The target is a Peptidase M15A C-terminal domain-containing protein from Burkholderiales, possibly one domain of it: MKLTEHFTLQEFLYSDTAGRHGINNVPPDNSPVYANLRKLAETLEQVRTLFGLPVHINSGYRCPALNKAVGGVRNSAHLAGLAADIRIDGIAPHDVTRRITASDLAFDQCIDEGTWTHLSIDPRMRRQVFRAGS

The starting binder is a nanobody (VHH): AVQLQASGGGFVQPGGSLRLSCAASGFTPSINVMGWFRQAPGKEREFVSYIGWSTGRTYYEDSVKGRFTISRDNSKNTVYLQMNSLRAEDTATYYCAAQDYSRVGERTFAYWGQGTQVTVSS

Modelled complex:
Amino acid sequence: MKLTEHFTLQEFLYSDTAGRHGINNVPPDNSPVYANLRKLAETLEQVRTLFGLPVHINSGYRCPALNKAVGGVRNSAHLAGLAADIRIDGIAPHDVTRRITASDLAFDQCIDEGTWTHLSIDPRMRRQVFRAGS
Amino acid sequence: AVQLQASGGGFVQPGGSLRLSCAASGFTPSINVMGWFRQAPGKEREFVSYIGWSTGRTYYEDSVKGRFTISRDNSKNTVYLQMNSLRAEDTATYYCAAQDYSRVGERTFAYWGQGTQVTVSS
């Protein structure tokens, strides 16, 4: 199911870890997560326009079991469908993070995780920027 | 140093309008976003709106869409918030803020105004 021009629901739900652990990473029926994922896809369309390149989603929505399996924090924005871990081929994650934060894109957190960029749209919209482990 | 001065708050009846202004002194070219947050007593500060300084692109919190309009005047280093159809729930101290992309840290809004009170009551 397409959420926006370039992003599908499946791209936000896919997880290698979920497959290896037999976890069904699907939000409950009528969950607010689906509306949140549409908003997140709209944000990622703006990221795609900013770079002029495809945006790859390493991790989007995480159900509680998946979030635990990957060592995620209990209040992760991924649990609500409000965060994506992304990569852009040919651009180092620290450069992806820097260009997003130098732009006027709306976000709550933009975090350099070393091998990917974590981008969230929690309604607080604080524009927090940092490196993981700091 | 960048300093932000917010003004335009006041008392207004429900359905009324106010226009907030935030003038920046010491403005630098690395300021990329300016905007408004608000805080009611006993509540956390919440996002209202911000605007991309060079692009003029606007973003709004869902409950204010269609009622509030953010704008800027680059020649005066000033951002405005036109607030229409005001409701009791809009009562808060309104803070303007500016992001400076040259400043690294966990907080991206490096500069904050002192705030201006908006009170909506019948």

The site centers on target residues Thr101 to Phe107, a helix end and loop, and Pro123 to Phe130, a loop running into a strand. All structures and effects on binding are computed by a predictive model, not measured. Numbering is sequential along each chain rather than by an antibody scheme, and residues are the binder's unless marked as the target's. Each variant is compared with the template, the best design so far. The first template is the starting nanobody, which the model cannot place reliably on the target.

Proline in place of Gly52 with isoleucine in place of Thr55, both in CDR2, gives a predicted loss. Neither design docks convincingly, so contacts cannot explain it.

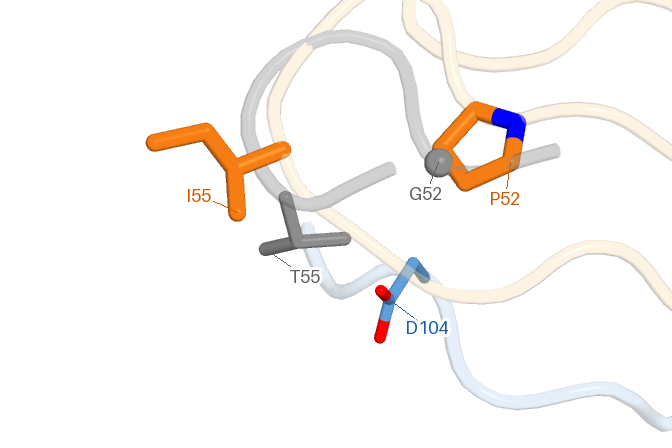
Proline in place of Gly52 and isoleucine in place of Thr55 near target Asp104, with old side chains gray, new ones orange and target residues blue. Only one of the repeated predictions is pictured each time, with dashes for its possible hydrogen bonds; the discussion ignores those that don't recur across predictions.

Proline in place of Asn32 in CDR1, again with isoleucine in place of Thr55, is disfavored by the calculation. The placement stays uncertain, and neither mutation can be singled out.

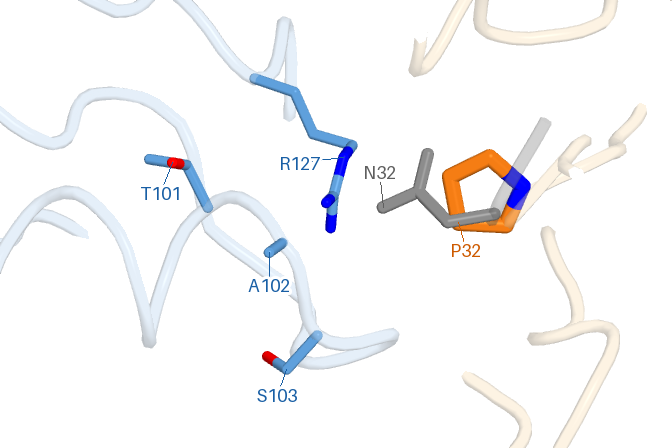
Proline in place of Asn32, with target Thr101, Ala102, Ser103 and Arg127.

With lysine in place of Tyr50 in CDR2, the nanobody is less likely to bind, by the model. An aromatic ring gives way to a flexible cation, but there is no dependable complex to interpret.

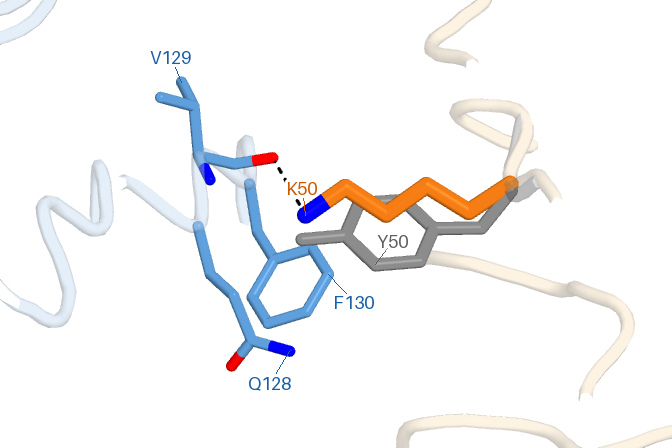
Lysine in place of Tyr50 near target Gln128 to Phe130, with the old binder laid onto the new pose.

Isoleucine in place of Val104 and arginine in place of Glu106, both in CDR3, bring a predicted gain. A defined complex emerges: Ile104 rests against target Val129, while Arg106 forms a backbone-to-backbone hydrogen bond with that valine and lies against target Phe130. Nonpolar contact and backbone pairing plausibly anchor CDR3 to the strand, though the two contributions are not separated. This variant becomes the template.

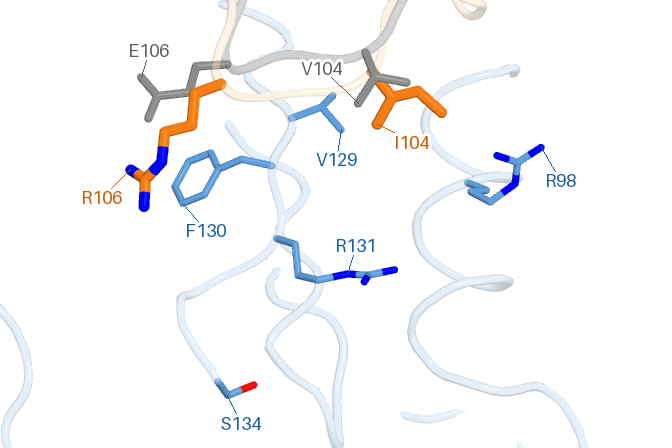
Isoleucine in place of Val104 and arginine in place of Glu106, with target Val129 and Phe130.

With tryptophan in place of Gln99 in CDR3, the modelled interface improves. The glutamine's hydrogen bond to target Arg127 is lost, but the indole lies against that arginine, a pairing that generally suits aromatic rings. Elsewhere, Asn32 gains a hydrogen bond to the backbone of target Ala102, Arg57 gains one to target Gln46, and Tyr50 switches its backbone partner from target Phe107 to target Met125. The tryptophan is carried forward.

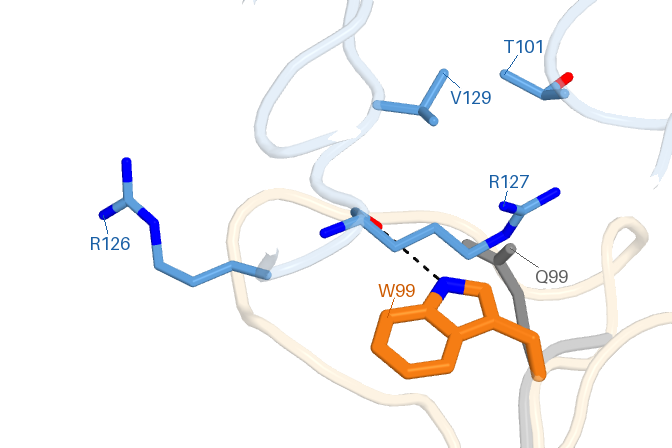
Tryptophan in place of Gln99, with target Thr101, Arg126, Arg127 and Val129.

Glycine in place of Tyr50 and phenylalanine in place of Tyr59, both in CDR2, cause a large predicted loss. Tyr50 contacts target Ala106 and Met125 and bonds to the latter's backbone, whereas glycine holds no lasting contact. Phe59 still meets target Ala106 but lacks the hydroxyl to bond with target Gln46. Removing the ring at position 50 is probably the greater cost.

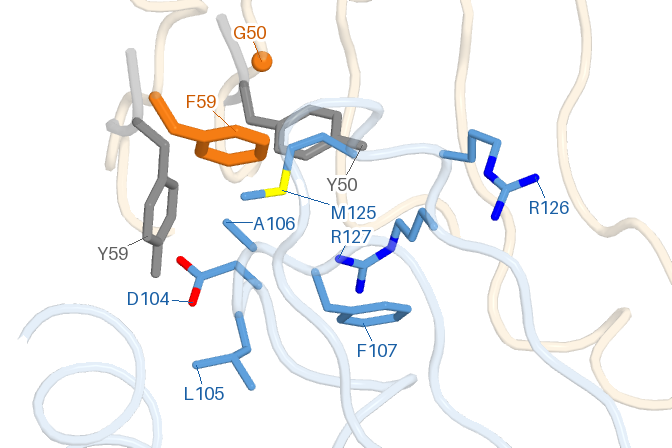
Glycine in place of Tyr50 and phenylalanine in place of Tyr59, with target Ala106, Phe107 and Met125.

Lysine in place of Val33 in CDR1, with valine in place of Gly105 in CDR3, is strongly disfavored by the calculation. In the template, Val33 sits against target Asp104 and Arg127, and Gly105 grazes target Val129. The variant has no reliable placement, perhaps because one or both larger side chains crowd the interface.

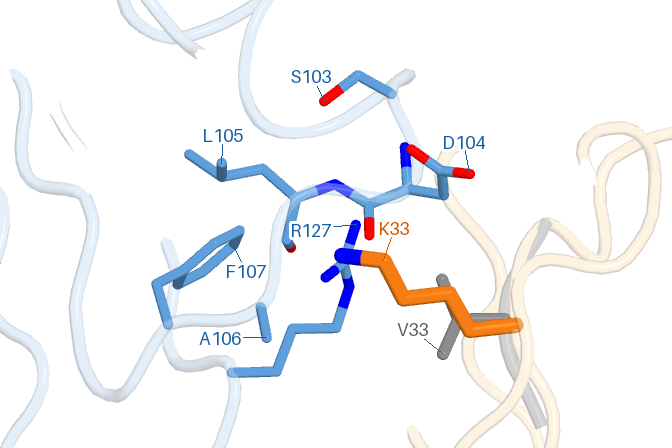
Lysine in place of Val33 near target Asp104 and Arg127, with the variant laid onto the earlier design's pose.

With isoleucine in place of Tyr59 and glutamate in place of Trp99, the modelled interface deteriorates. Ile59 keeps the contact with target Ala106 but not the bond to target Gln46. Glu99 hardly reaches target Arg127, suggesting that an opposite charge does not substitute for a broad ring there.

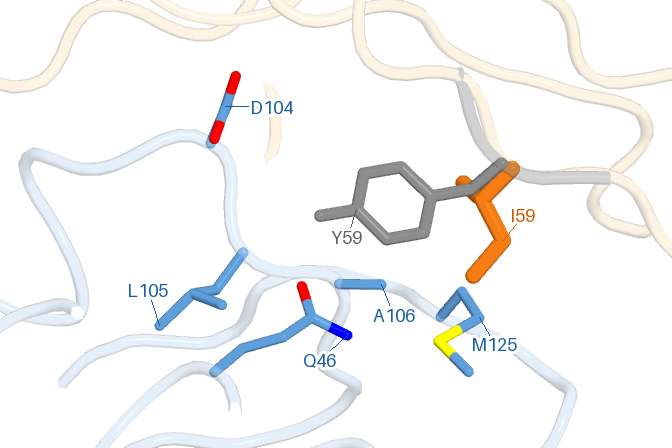
Isoleucine in place of Tyr59, with target Gln46 and Ala106.

Asparagine in place of Tyr59, with glutamate in place of Thr108 in CDR3, leaves the prediction about level, and the template stands. Asn59 retains contact with target Ala106 without bonding to target Gln46, so that bond appears dispensable. Thr108 only skims target Arg126 to Gln128, and the glutamate is similarly peripheral.

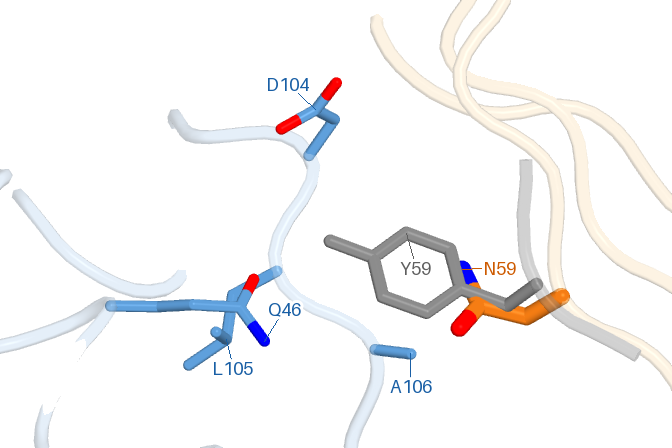
Asparagine in place of Tyr59, with target Gln46 and Asp104 to Ala106.

Leucine in place of Ile104 makes no appreciable difference to the calculation and is not adopted. The isoleucine contacts target Thr101 in this template, while its isomer finds no consistent partner, implying that this contact contributes little.

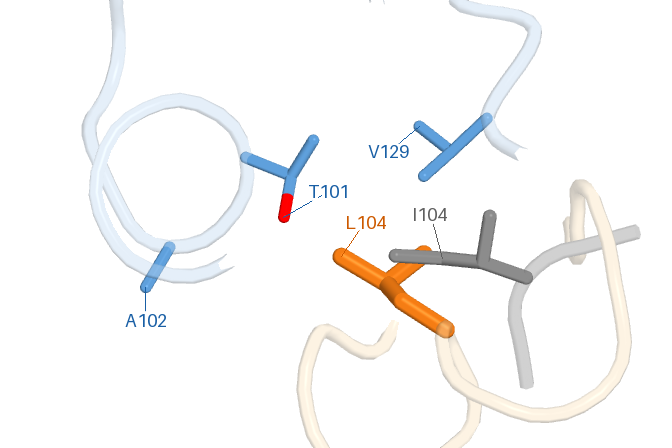
Leucine in place of Ile104, with target Thr101, Ala102 and Val129.

With lysine in place of Thr108, the nanobody is about as likely to bind, by the model, and the template is unchanged. The threonine's glancing contacts disappear, while neighboring Phe109 gains contact with target Arg127 and Val129. Position 108 seems to tolerate either charge.

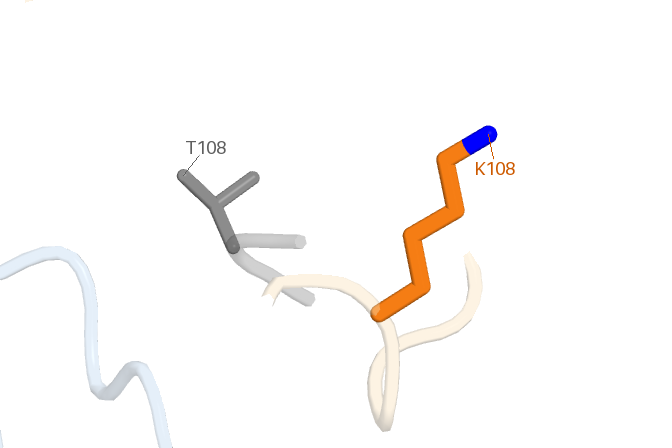
Lysine in place of Thr108, with the old binder laid onto the new pose and no target residue close enough to draw.

Lysine in place of Thr55 and valine in place of Tyr59 produce a predicted loss. Thr55 nestles against target Asp104 and hydrogen-bonds to it, whereas lysine only brushes it despite its complementary charge. Val59 keeps the same contact as the tolerated asparagine, so the loss of the short hydroxyl side chain at 55 is the likelier cause.

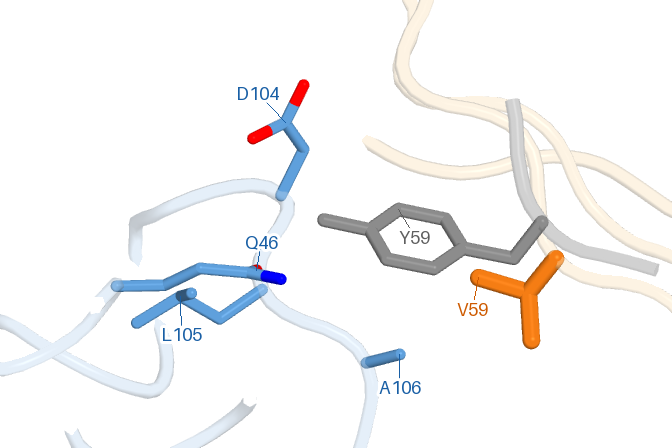
Valine in place of Tyr59, with target Gln46 and Asp104 to Ala106.

With tyrosine in place of Val33 and methionine in place of Phe109 in CDR3, the modelled interface deteriorates sharply. The model no longer settles on a placement. Since Phe109 has no stable contact in the template, a bulky ring in the valine's space beside target Asp104 and Arg127 is the more plausible problem.

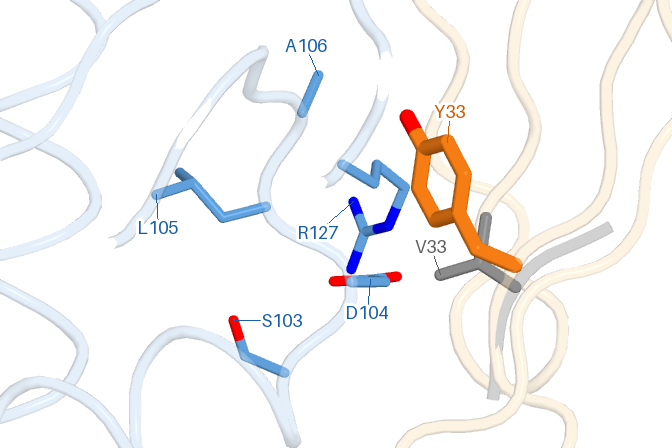
Tyrosine in place of Val33, with target Ser103 to Ala106 and Arg127.

Tyrosine in place of Arg57 in CDR2, with methionine in place of Ile104, makes binding much less likely, by the model. Arg57 forms a salt bridge with target Asp104 and a hydrogen bond with target Gln46, and the neutral tyrosine keeps neither. Position 104 shifts from target Thr101 to target Val129. Its tolerance of leucine points to the lost arginine as the main cost, without proving it.

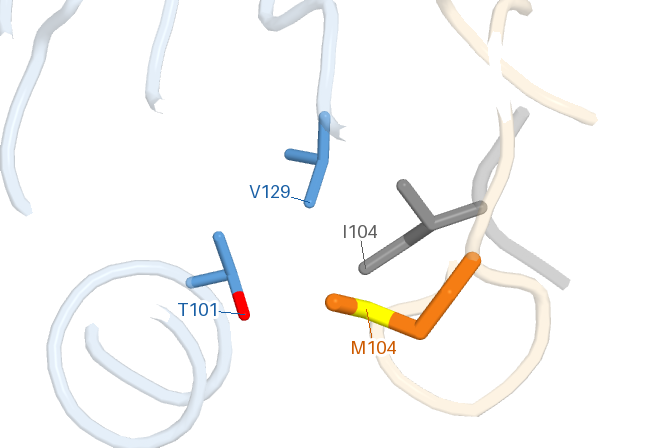
Methionine in place of Ile104, with target Thr101 and Val129.

Phenylalanine in place of Asn32 gives a large predicted loss. The asparagine hydrogen-bonds to the backbone of target Thr101, Ala102 and Ser103, where the helix ends. The ring lies against the latter two but cannot replace those bonds, and contacts made by Val33 and Thr55 also lapse. This exposed backbone apparently needs a polar partner.

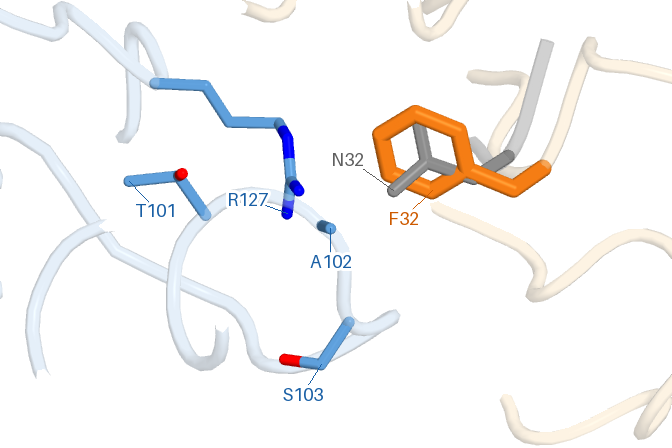
Phenylalanine in place of Asn32, with target Thr101, Ala102, Ser103 and Arg127.

Tyrosine in place of Trp99, with arginine in place of Ser102 in CDR3, is favored by the calculation. Tyr99 preserves the aromatic contact with target Arg127 and adds a hydrogen bond to its backbone. Phe109 also meets that arginine, and Tyr50 returns its bond to target Phe107. Neither residue at 102 engages the target steadily, so the tyrosine is the probable, though not isolated, source of the gain. Both mutations enter the template.

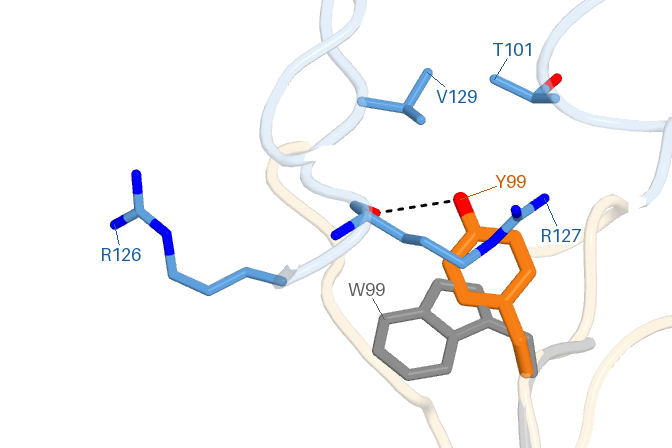
Tyrosine in place of Trp99, with target Thr101, Arg126, Arg127 and Val129.

Leucine in place of Arg103 in CDR3 is neutral in the prediction and is not kept. Consistent with this, neither side chain makes a persistent contact with the target.

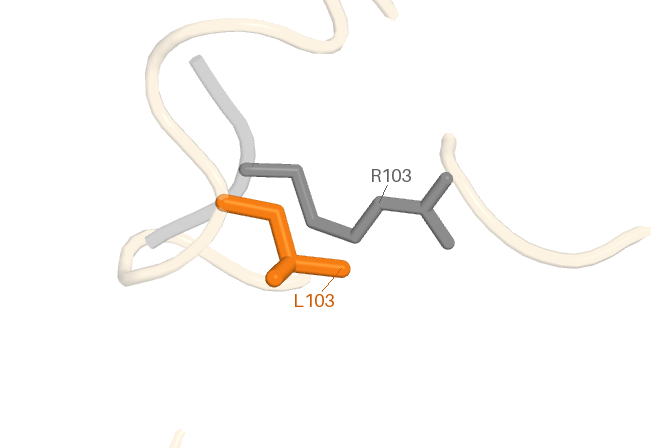
Leucine in place of Arg103, with no target residue close enough to draw.

Leucine in place of Gly52 and phenylalanine in place of Tyr99 yield a predicted loss. Leu52 presses against target Asp104, which the glycine scarcely reaches, while Val33 and Arg57 lose their close fit against it. Phe99 contacts target Thr101, Arg127 and Val129 but forfeits the backbone bond, and the salt bridge from Asp62 to target Lys39 disappears. Crowding at the aspartate, the missing hydroxyl, or both may be responsible.

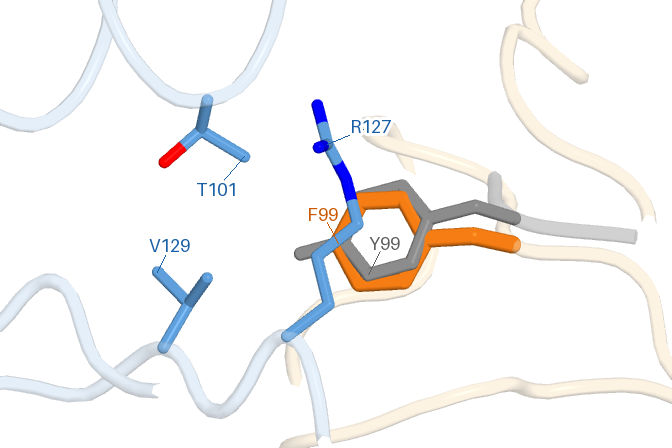
Phenylalanine in place of Tyr99, with target Thr101, Arg127 and Val129.

The best design carries tyrosine in place of Gln99, arginine in place of Ser102, isoleucine in place of Val104 and arginine in place of Glu106. It shows a large predicted gain over the start, with a moderately confident interface: AVQLQASGGGFVQPGGSLRLSCAASGFTPSINVMGWFRQAPGKEREFVSYIGWSTGRTYYEDSVKGRFTISRDNSKNTVYLQMNSLRAEDTATYYCAAYDYRRIGRRTFAYWGQGTQVTVSS

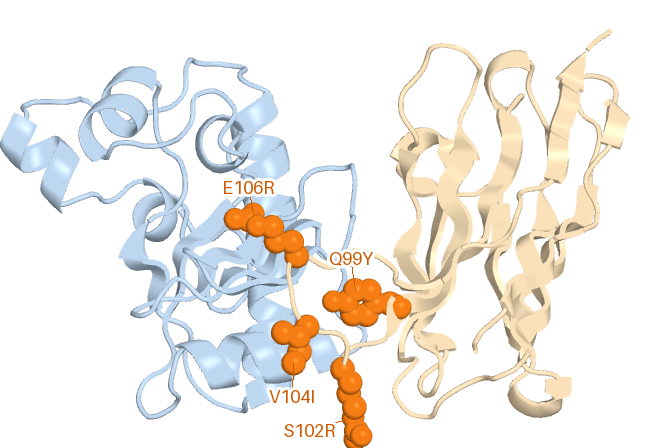
The final complex, with the target pale blue, the binder pale orange and side chains that differ from the start as orange spheres.

Against this target, the predictions favor an aromatic ring at binder position 99 beside target Arg127, preferably tyrosine, which also bonds to the backbone. They favor Ile104 and Arg106 as a pair, with the arginine against target Phe130. They also favor keeping a small polar Asn32 at the helix end, a compact Val33, and Tyr50 against target Ala106 and the backbone of target Phe107. Target Asp104 appears best served by the hydroxyl of Thr55 and the positive charge of Arg57, with glycine at 52 leaving room. Several of these preferences rest on paired mutations. Positions 103 and 108 appear tolerant, and 104 accepts leucine. The changes to avoid, by the model, are a hydrophobic ring at 32, bulk at 33 or 52, loss of the ring at 50 or 99, and loss of the charge at 57.